The starting design is a helical minibinder of 90 residues, set against the head fiber protein from Brevibacillus. All the structures and binding effects described here come from a predictive model, not from experiments.

Target sequence: MGHQTKNYVTDNGNRTVIGGVLEIAGGGQIVKDGVPIELGGNASDITDSSITTSKLADGAITLAKFGADATKSLNGKLTAKKAAAQADSTATGVEGLVADFNELLAKLRAAGIMS

Starting design: SEFERLLRSLPPETRENLIRMRAIPEAVEARLREVERRLAEVRRRIAAGASPELEEMEAILAEDAENLRDAVSQLRRHEDKYIEVARREA

A model of the two together, with the target as the first chain:
């Protein structure tokens, strides 16, 4: 009574059949002509910058496709915050009013109201 | 115009300062108008069907508009004061 193995060579050595398990242990490789063969990939292997403009149809990126963090970051860059309080000017000449104006501008810039 | 007559009557440095003091609030007002346009659109969408996302956007835009209005008010008050003092010194 013969038992046939699940992994065997046939066709005068031209074919290896894996009907069972072929395990490639840590550090092992399958190579073709001296080049390692990658036995699969998954979507988590998308590399940085690999999604180029030509890979996206016009309109493919909608507002709904932005994550909550990206949306908050964009909104934060567009917000106008409350500026630090500025007392009314007490200057009596044009030079003092220019100084007070520049102080007001600094507060408005810090609040993101102007650049 | 009356503003152009005022500018011609001022020393060169004072004239340049007043031109700047007028130009800056104009830029802030343009931003305010854009925020107000967006706020009106969001409010129309809320009236058609509110959502937490729309309500958050409305709150952000409403606060932005209030802060921009306050800034314009402060800048315009300062411009008016500068004109008053500049006329006295001219």
């Amino acid at each position: 009574m013969g038992h046939q193995t699940k992994n065997y060579v046939t066709d005068n050595g031209n074919r290896t059949v894996i009907g069972g398990v072929l395990e490639i242990a840590g550090g092992g490789q399958i190579v073709k002509d001296g080049v390692p063969i990658e036995l699969g990939g998954n979507a988590s292997d998308i590399t940085d910058s690999s999604i180029t403009t030509s890979k996206l149809a016009d309109g493919a990126i909608t507002l709904a496709k932005f994550g909550a963090d990206a949306t908050k970051s964009l909104n934060g860059k567009l917000t106008a915050k409350k500026a630090a309080a500025q007392a009314d000017s007490t200057a009596t000449g044009v030079e003092g009013l220019v100084a007070d104006f520049n102080e007001l501008l600094a507060k408005l810039r810090a609040a993101g109201i102007m650049s | 115009s009356e503003f152009e007559r005022l500018l011609r009557s001022l020393p060169p440095e004072t004239r340049e300062n007043l031109i700047r003091m007028r130009a800056i609030p104009e830029a802030v007002e343009a931003r305010l108008r854009e925020v107000e346009r967006r706020l009106a659109e969001v409010r129309r969408r809320i009236a058609a069907g509110a959502s937490p996302e729309l309500e958050e956007m409305e709150a952000i835009l409403a606060e932005d508009a209030e802060n921009l209005r306050d800034a314009v008010s402060q800048l315009r008050r300062h411009e008016d004061k500068y004109i008053e003092v500049a006329r006295r010194e001219a």

The binder's second and third helices cover a hydrophobic stripe on a target helix, formed by V94, L97, V98, F101, L104, L105 and L108. They also reach the target loops around A80 and I113. Below, residues belong to the binder unless marked as the target's.

Round 1. R88, near the end of helix 3, only grazes target T92. What does R88S do?

Result: Computed binding is about the same, so the start remains the working design. Serine makes no lasting contact, and the arginine probably contributes little.

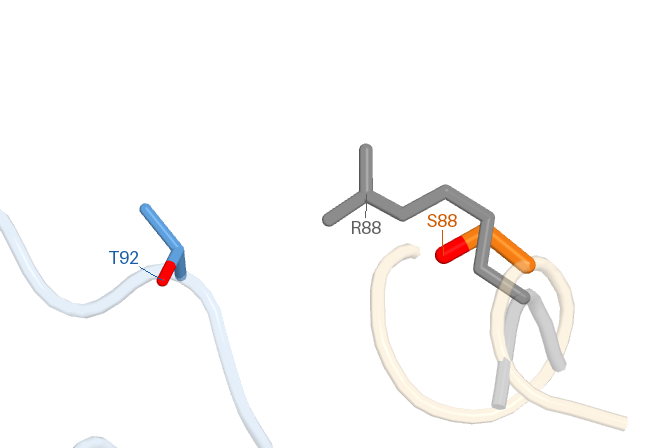
R88S beside target T92, with the old side chain gray, the new one orange and the target blue. Throughout, dashed lines are the polar contacts of just the one model drawn; a bond that most other predictions lack is treated as absent in the text.

Round 2. R31 in helix 2 hydrogen-bonds to the backbone of target L78, T79, G112 and I113, while L68 in helix 3 rests on target A80 and I113. How does R31Q+L68V fare?

Result: Computed binding goes down. Q31 merely brushes target I113, and V68 target A80. Both shorter side chains seem to fall short of the loops.

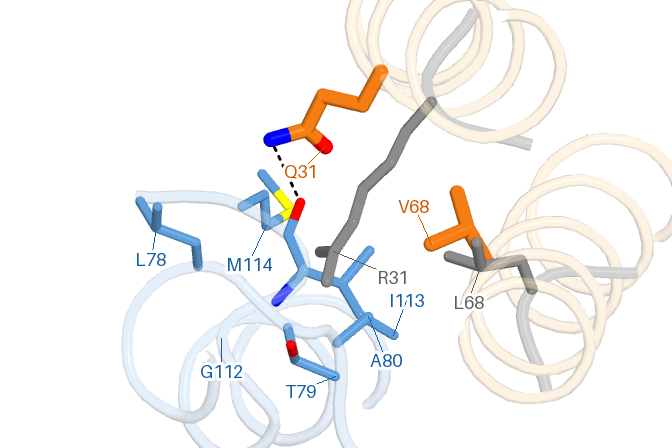
R31Q+L68V with target L78 to A80 and G112 to M114.

Round 3. In helix 3, D64 lies against target T79 and A80, bonding to the latter's backbone, and Y82 covers target V94, L97 and V98. What about D64L+Y82K?

Result: The modelled interaction hardly changes, and neither mutation is kept. L64 retains the packing without the hydrogen bond, and K82 reaches only target L97. New contacts elsewhere, including a bond from Q74 to the backbone of target Q86, may offset the losses.

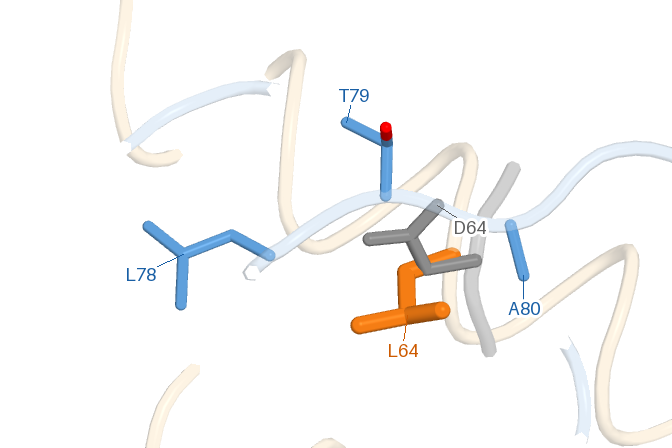
D64L with target L78, T79 and A80.

Round 4. What if that same aspartate beside target T79 and A80 becomes serine, in D64S?

Result: Computed binding goes up, and D64S joins the working design. Serine hydrogen-bonds to the backbone of target A80 and L78, while R31 gives up its bond to the latter. A small, neutral hydroxyl probably suits this backbone better than a charged carboxylate.

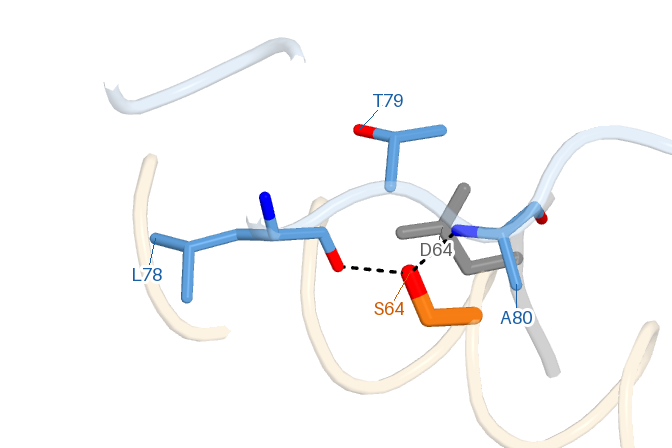
D64S with target L78, T79 and A80.

Round 5. I24 in helix 2 meets target F101, L105 and M114. H78 in helix 3 touches target L97, D100 and F101, bonding to the backbone of the first. What follows from I24W+H78N?

Result: The modelled interaction gets much weaker. W24 keeps the same partners, but N78 loses the bond and most of the packing, and R20 lets go of target F101 and N102. Tryptophan's bulk, the missing histidine ring or both could be responsible.

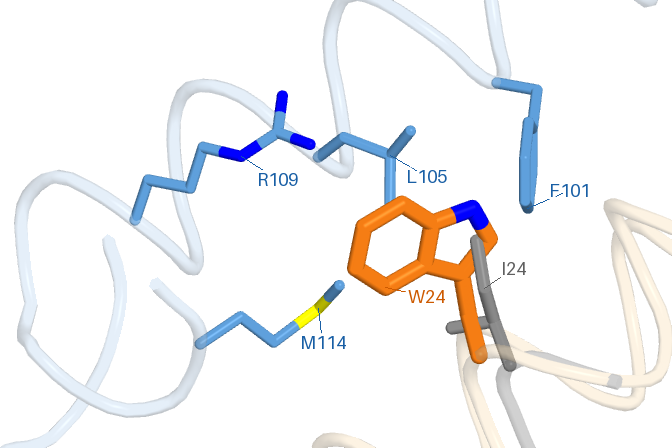
I24W with target F101, L105, R109 and M114.

Round 6. I60 in helix 3 touches target N75, and Y82 sits on target V94, L97 and V98. How does I60M+Y82F compare?

Result: The modelled interaction gets stronger, and both mutations are carried forward. Each keeps its partners, while Q74 bonds to the backbone of target Q86 and R77 forms a salt bridge with target D88. Phenylalanine may suit the nonpolar patch better without a hydroxyl, though its effect cannot be separated from methionine's.

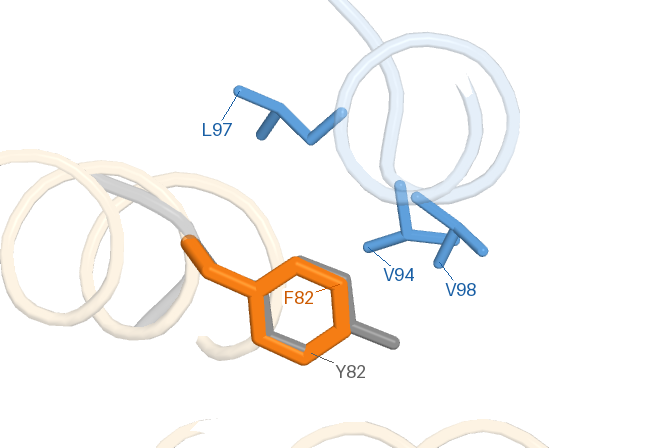
Y82F with target V94, L97 and V98.

Round 7. E53 in helix 3 skims target L63, while S64 nestles against target T79 and A80 with a backbone hydrogen bond. What does E53I+S64V bring?

Result: Computed binding goes down. I53 makes only glancing contact, with target F66. V64 leans on target L78 and T79 but has no hydroxyl to bond with, a plausible cause of the decline.

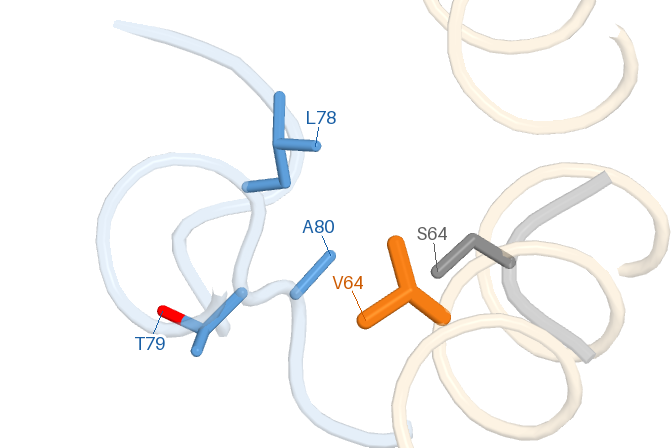
S64V with target L78, T79 and A80.

Round 8. V28 in helix 2 contacts target I113, and A86 in helix 3 lies at the fringe of target V94. What happens with V28M+A86Q?

Result: The modelled interaction weakens. M28 adds target M114 and Q86 stays peripheral, but L68, F82 and V85 lose target I113, V98 and G93, respectively. The longer methionine may nudge helix 3 out of place.

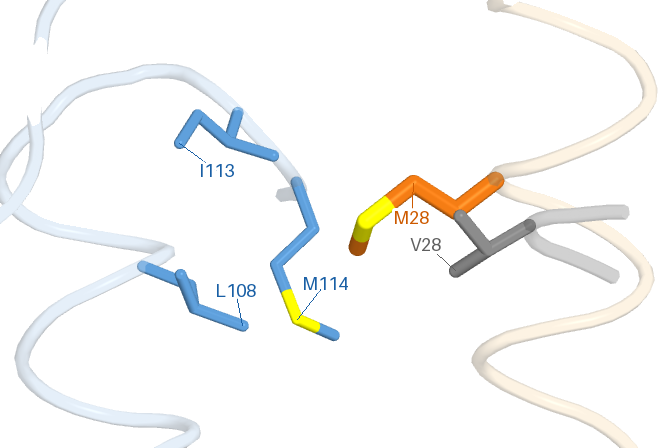
V28M with target L108, I113 and M114.

Round 9. R31 now bonds to the backbone of target T79, G112 and I113, and E63 in helix 3 just reaches target A80. Where does R31L+E63I lead?

Result: Computed binding falls steeply, and the binder can no longer be placed reliably on the target. Leucine's side chain cannot donate hydrogen bonds, making R31L the likelier cause.

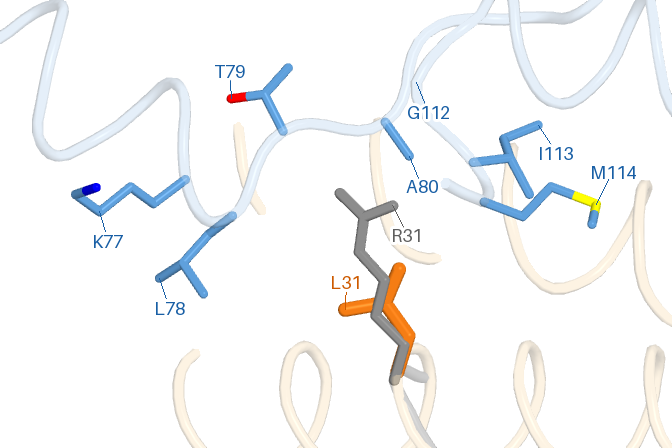
R31L laid onto the earlier design's pose, near target K77 to A80 and G112 to M114.

Round 10. R31 ties the two target loops together, while N67 in helix 3 bonds to the backbone of target A80 and touches target K81 and K82. What about R31H+N67M?

Result: The modelled interaction is far weaker. H31 still finds backbone partners, now target K77, L78 and I113, while M67 keeps only target K82. The R77 salt bridge and the Q74 bond disappear too. The particular arrangement of loop bonds may matter more than simply having some.

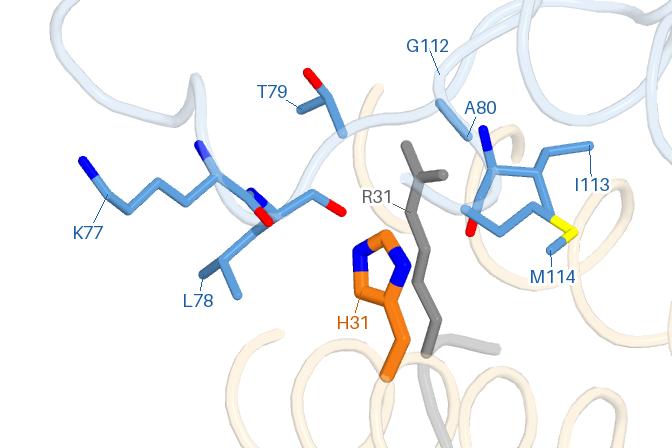
R31H with target K77 to A80 and G112 to M114.

Round 11. S64 and N67 both hydrogen-bond to the backbone of target A80. How does S64L+N67D turn out?

Result: Computed binding drops sharply, leaving the binder's position too uncertain to read contacts from. Neither new side chain normally donates a hydrogen bond, which may leave the target loop without the partners it needs.

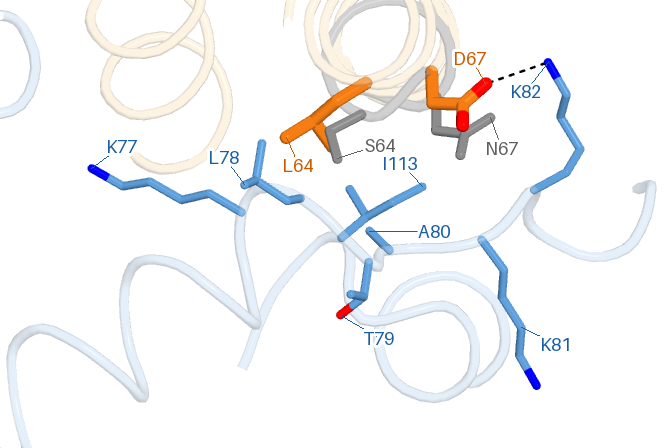
S64L+N67D with target K77 to K82 and I113.

Round 12. R38 in helix 2 lies against target L78, with S64 on the neighbouring target T79 and A80. What does R38K+S64L do?

Result: The modelled interaction weakens greatly. K38 moves to target A70 and L74, and L64 touches target A80 without bonding. Losing serine probably hurts, although leucine is tolerated in round 3, where it replaces the less favorable aspartate alongside a different mutation.

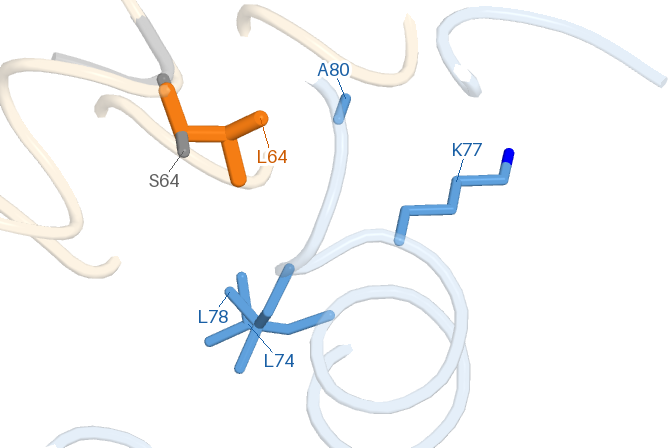
S64L with the old binder laid onto the new pose, near target L74, K77, L78 and A80.

Round 13. Q74 in helix 3 rests on target L104 and bonds to the backbone of target Q86. What is the effect of Q74R?

Result: Computed binding holds roughly steady, and the working design keeps glutamine. Arginine preserves the packing and bonds to the backbone of target A84 instead, apparently an even trade.

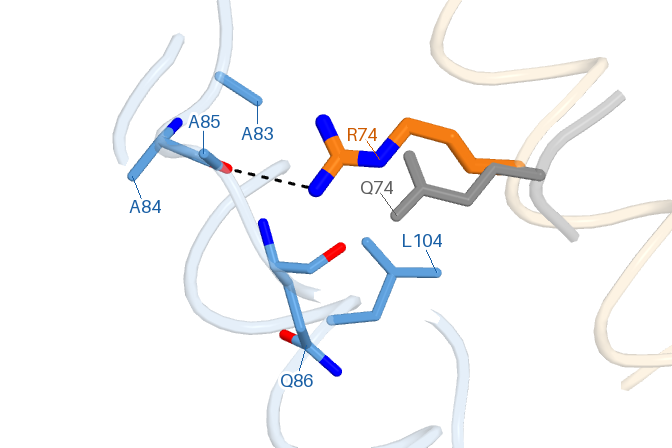
Q74R with target A83 to Q86 and L104.

Round 14. N17 in helix 2 touches target V98, and L68 sits against target A80 and I113. How does N17L+L68N fare?

Result: Computed binding goes down a long way. L17 keeps its partner, but N68 scarcely reaches either of its own, and R20 and M21 lose contacts with the target helix. A polar group probably fits poorly in leucine's nonpolar niche, though N17L may also disturb its neighbours.

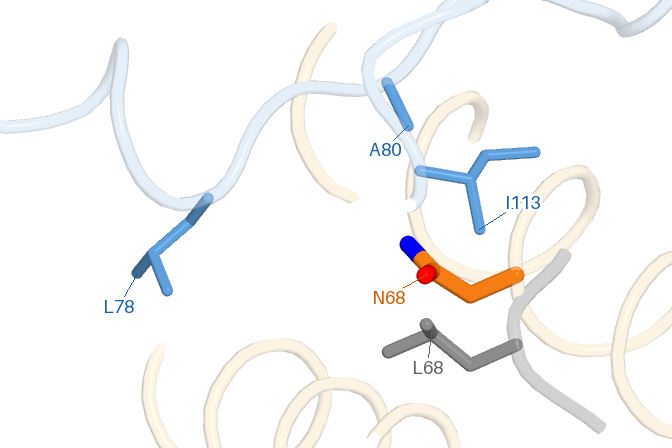
L68N with target L78, A80 and I113.

Round 15. I24 presses against target F101, L105 and M114, whereas V72 in helix 3 has no consistent target contact. What comes of I24A+V72A?

Result: Computed binding goes up, and both mutations enter the working design. A24 gives up target L105, V28 gains target M114, and A72 stays off the interface. Smaller side chains may let helix 2 settle more comfortably, but neither mutation is tested alone.

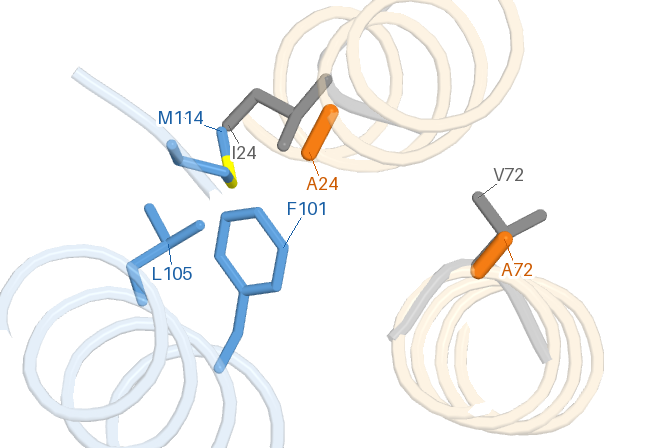
I24A+V72A with target F101, L105 and M114.

Round 16. A24 touches target F101 and M114, while D70 in helix 3 has no regular target partner. What about A24I+D70Y?

Result: The modelled interaction gets far weaker. I24 regains target L105, V28 loses target M114, and Q74 loses its backbone bond. This fits a preference for a small residue at 24, but Y70 makes no lasting contact, and the size of the drop is unexplained.

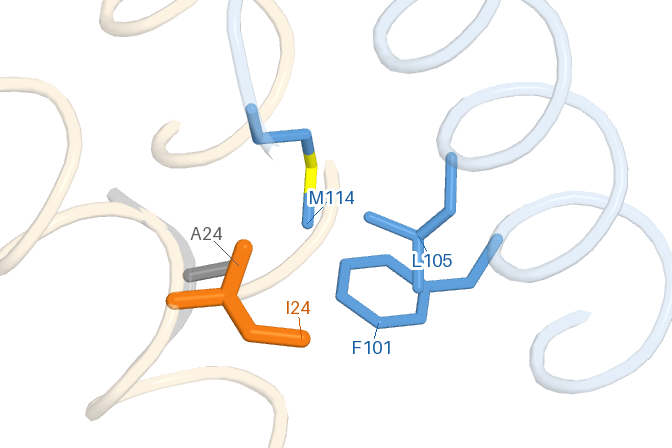
A24I with the old binder laid onto the new pose, near target F101, L105 and M114.

Round 17. V85, late in helix 3, lies on target G93 and L97. What does V85R change?

Result: Computed binding goes down sharply. R85 adds contacts with target T92 and V94, including a bond to the former's backbone, yet the Q74 bond and the R77 salt bridge vanish. Accommodating arginine may shift the helix at the expense of those more distant interactions.

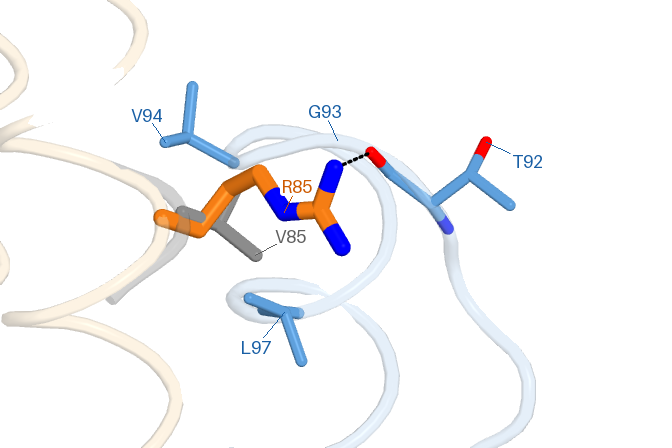
V85R with target T92, G93, V94 and L97.

The best design is the one from round 15, carrying I24A+I60M+D64S+V72A+Y82F. Its computed binding is far stronger than the starting design's, and its interface is predicted with confidence.

Final design: SEFERLLRSLPPETRENLIRMRAAPEAVEARLREVERRLAEVRRRIAAGASPELEEMEAMLAESAENLRDAASQLRRHEDKFIEVARREA

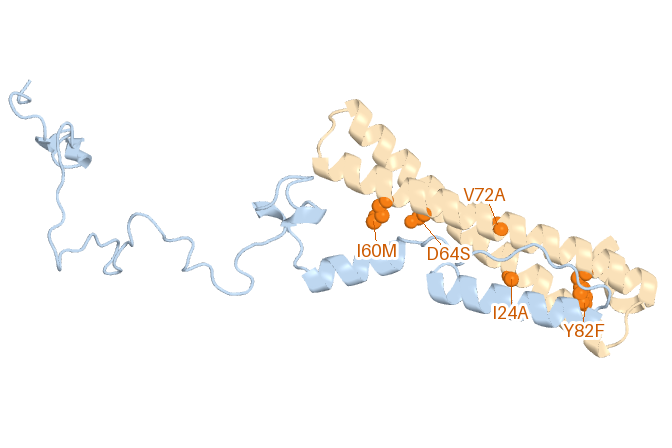
The final complex, with the target pale blue, the binder pale orange and the side chains that differ from the start as orange spheres.

Against this target, the predictions favor a snug hydrophobic face paired with hydrogen bonds to loop backbone. M21, L75, H78, F82 and V85 cover the target's helical stripe, while V28, L68 and A71 gather around target I113. The favored designs have a small residue at 24, compact nonpolar ones at 28 and 85, leucine at 68, histidine at 78 and a nonpolar ring at 82.

At the target's loops, the predictions favor hydrogen-bond donors: a long arginine at 31, a small serine at 64 and asparagine at 67. Position 74 accepts glutamine or arginine, and R77 supplies a positive charge opposite target D88.

The modelled interaction suffers in variants that replace the donors at 31, 64 or 67, shorten L68 or make it polar, or add bulk at 24, 28 or 85. Most of that evidence comes from paired mutations, so the clearest individual lessons are the predicted gain from D64S and the predicted loss from V85R, where extra local contacts come with a poorer interface overall.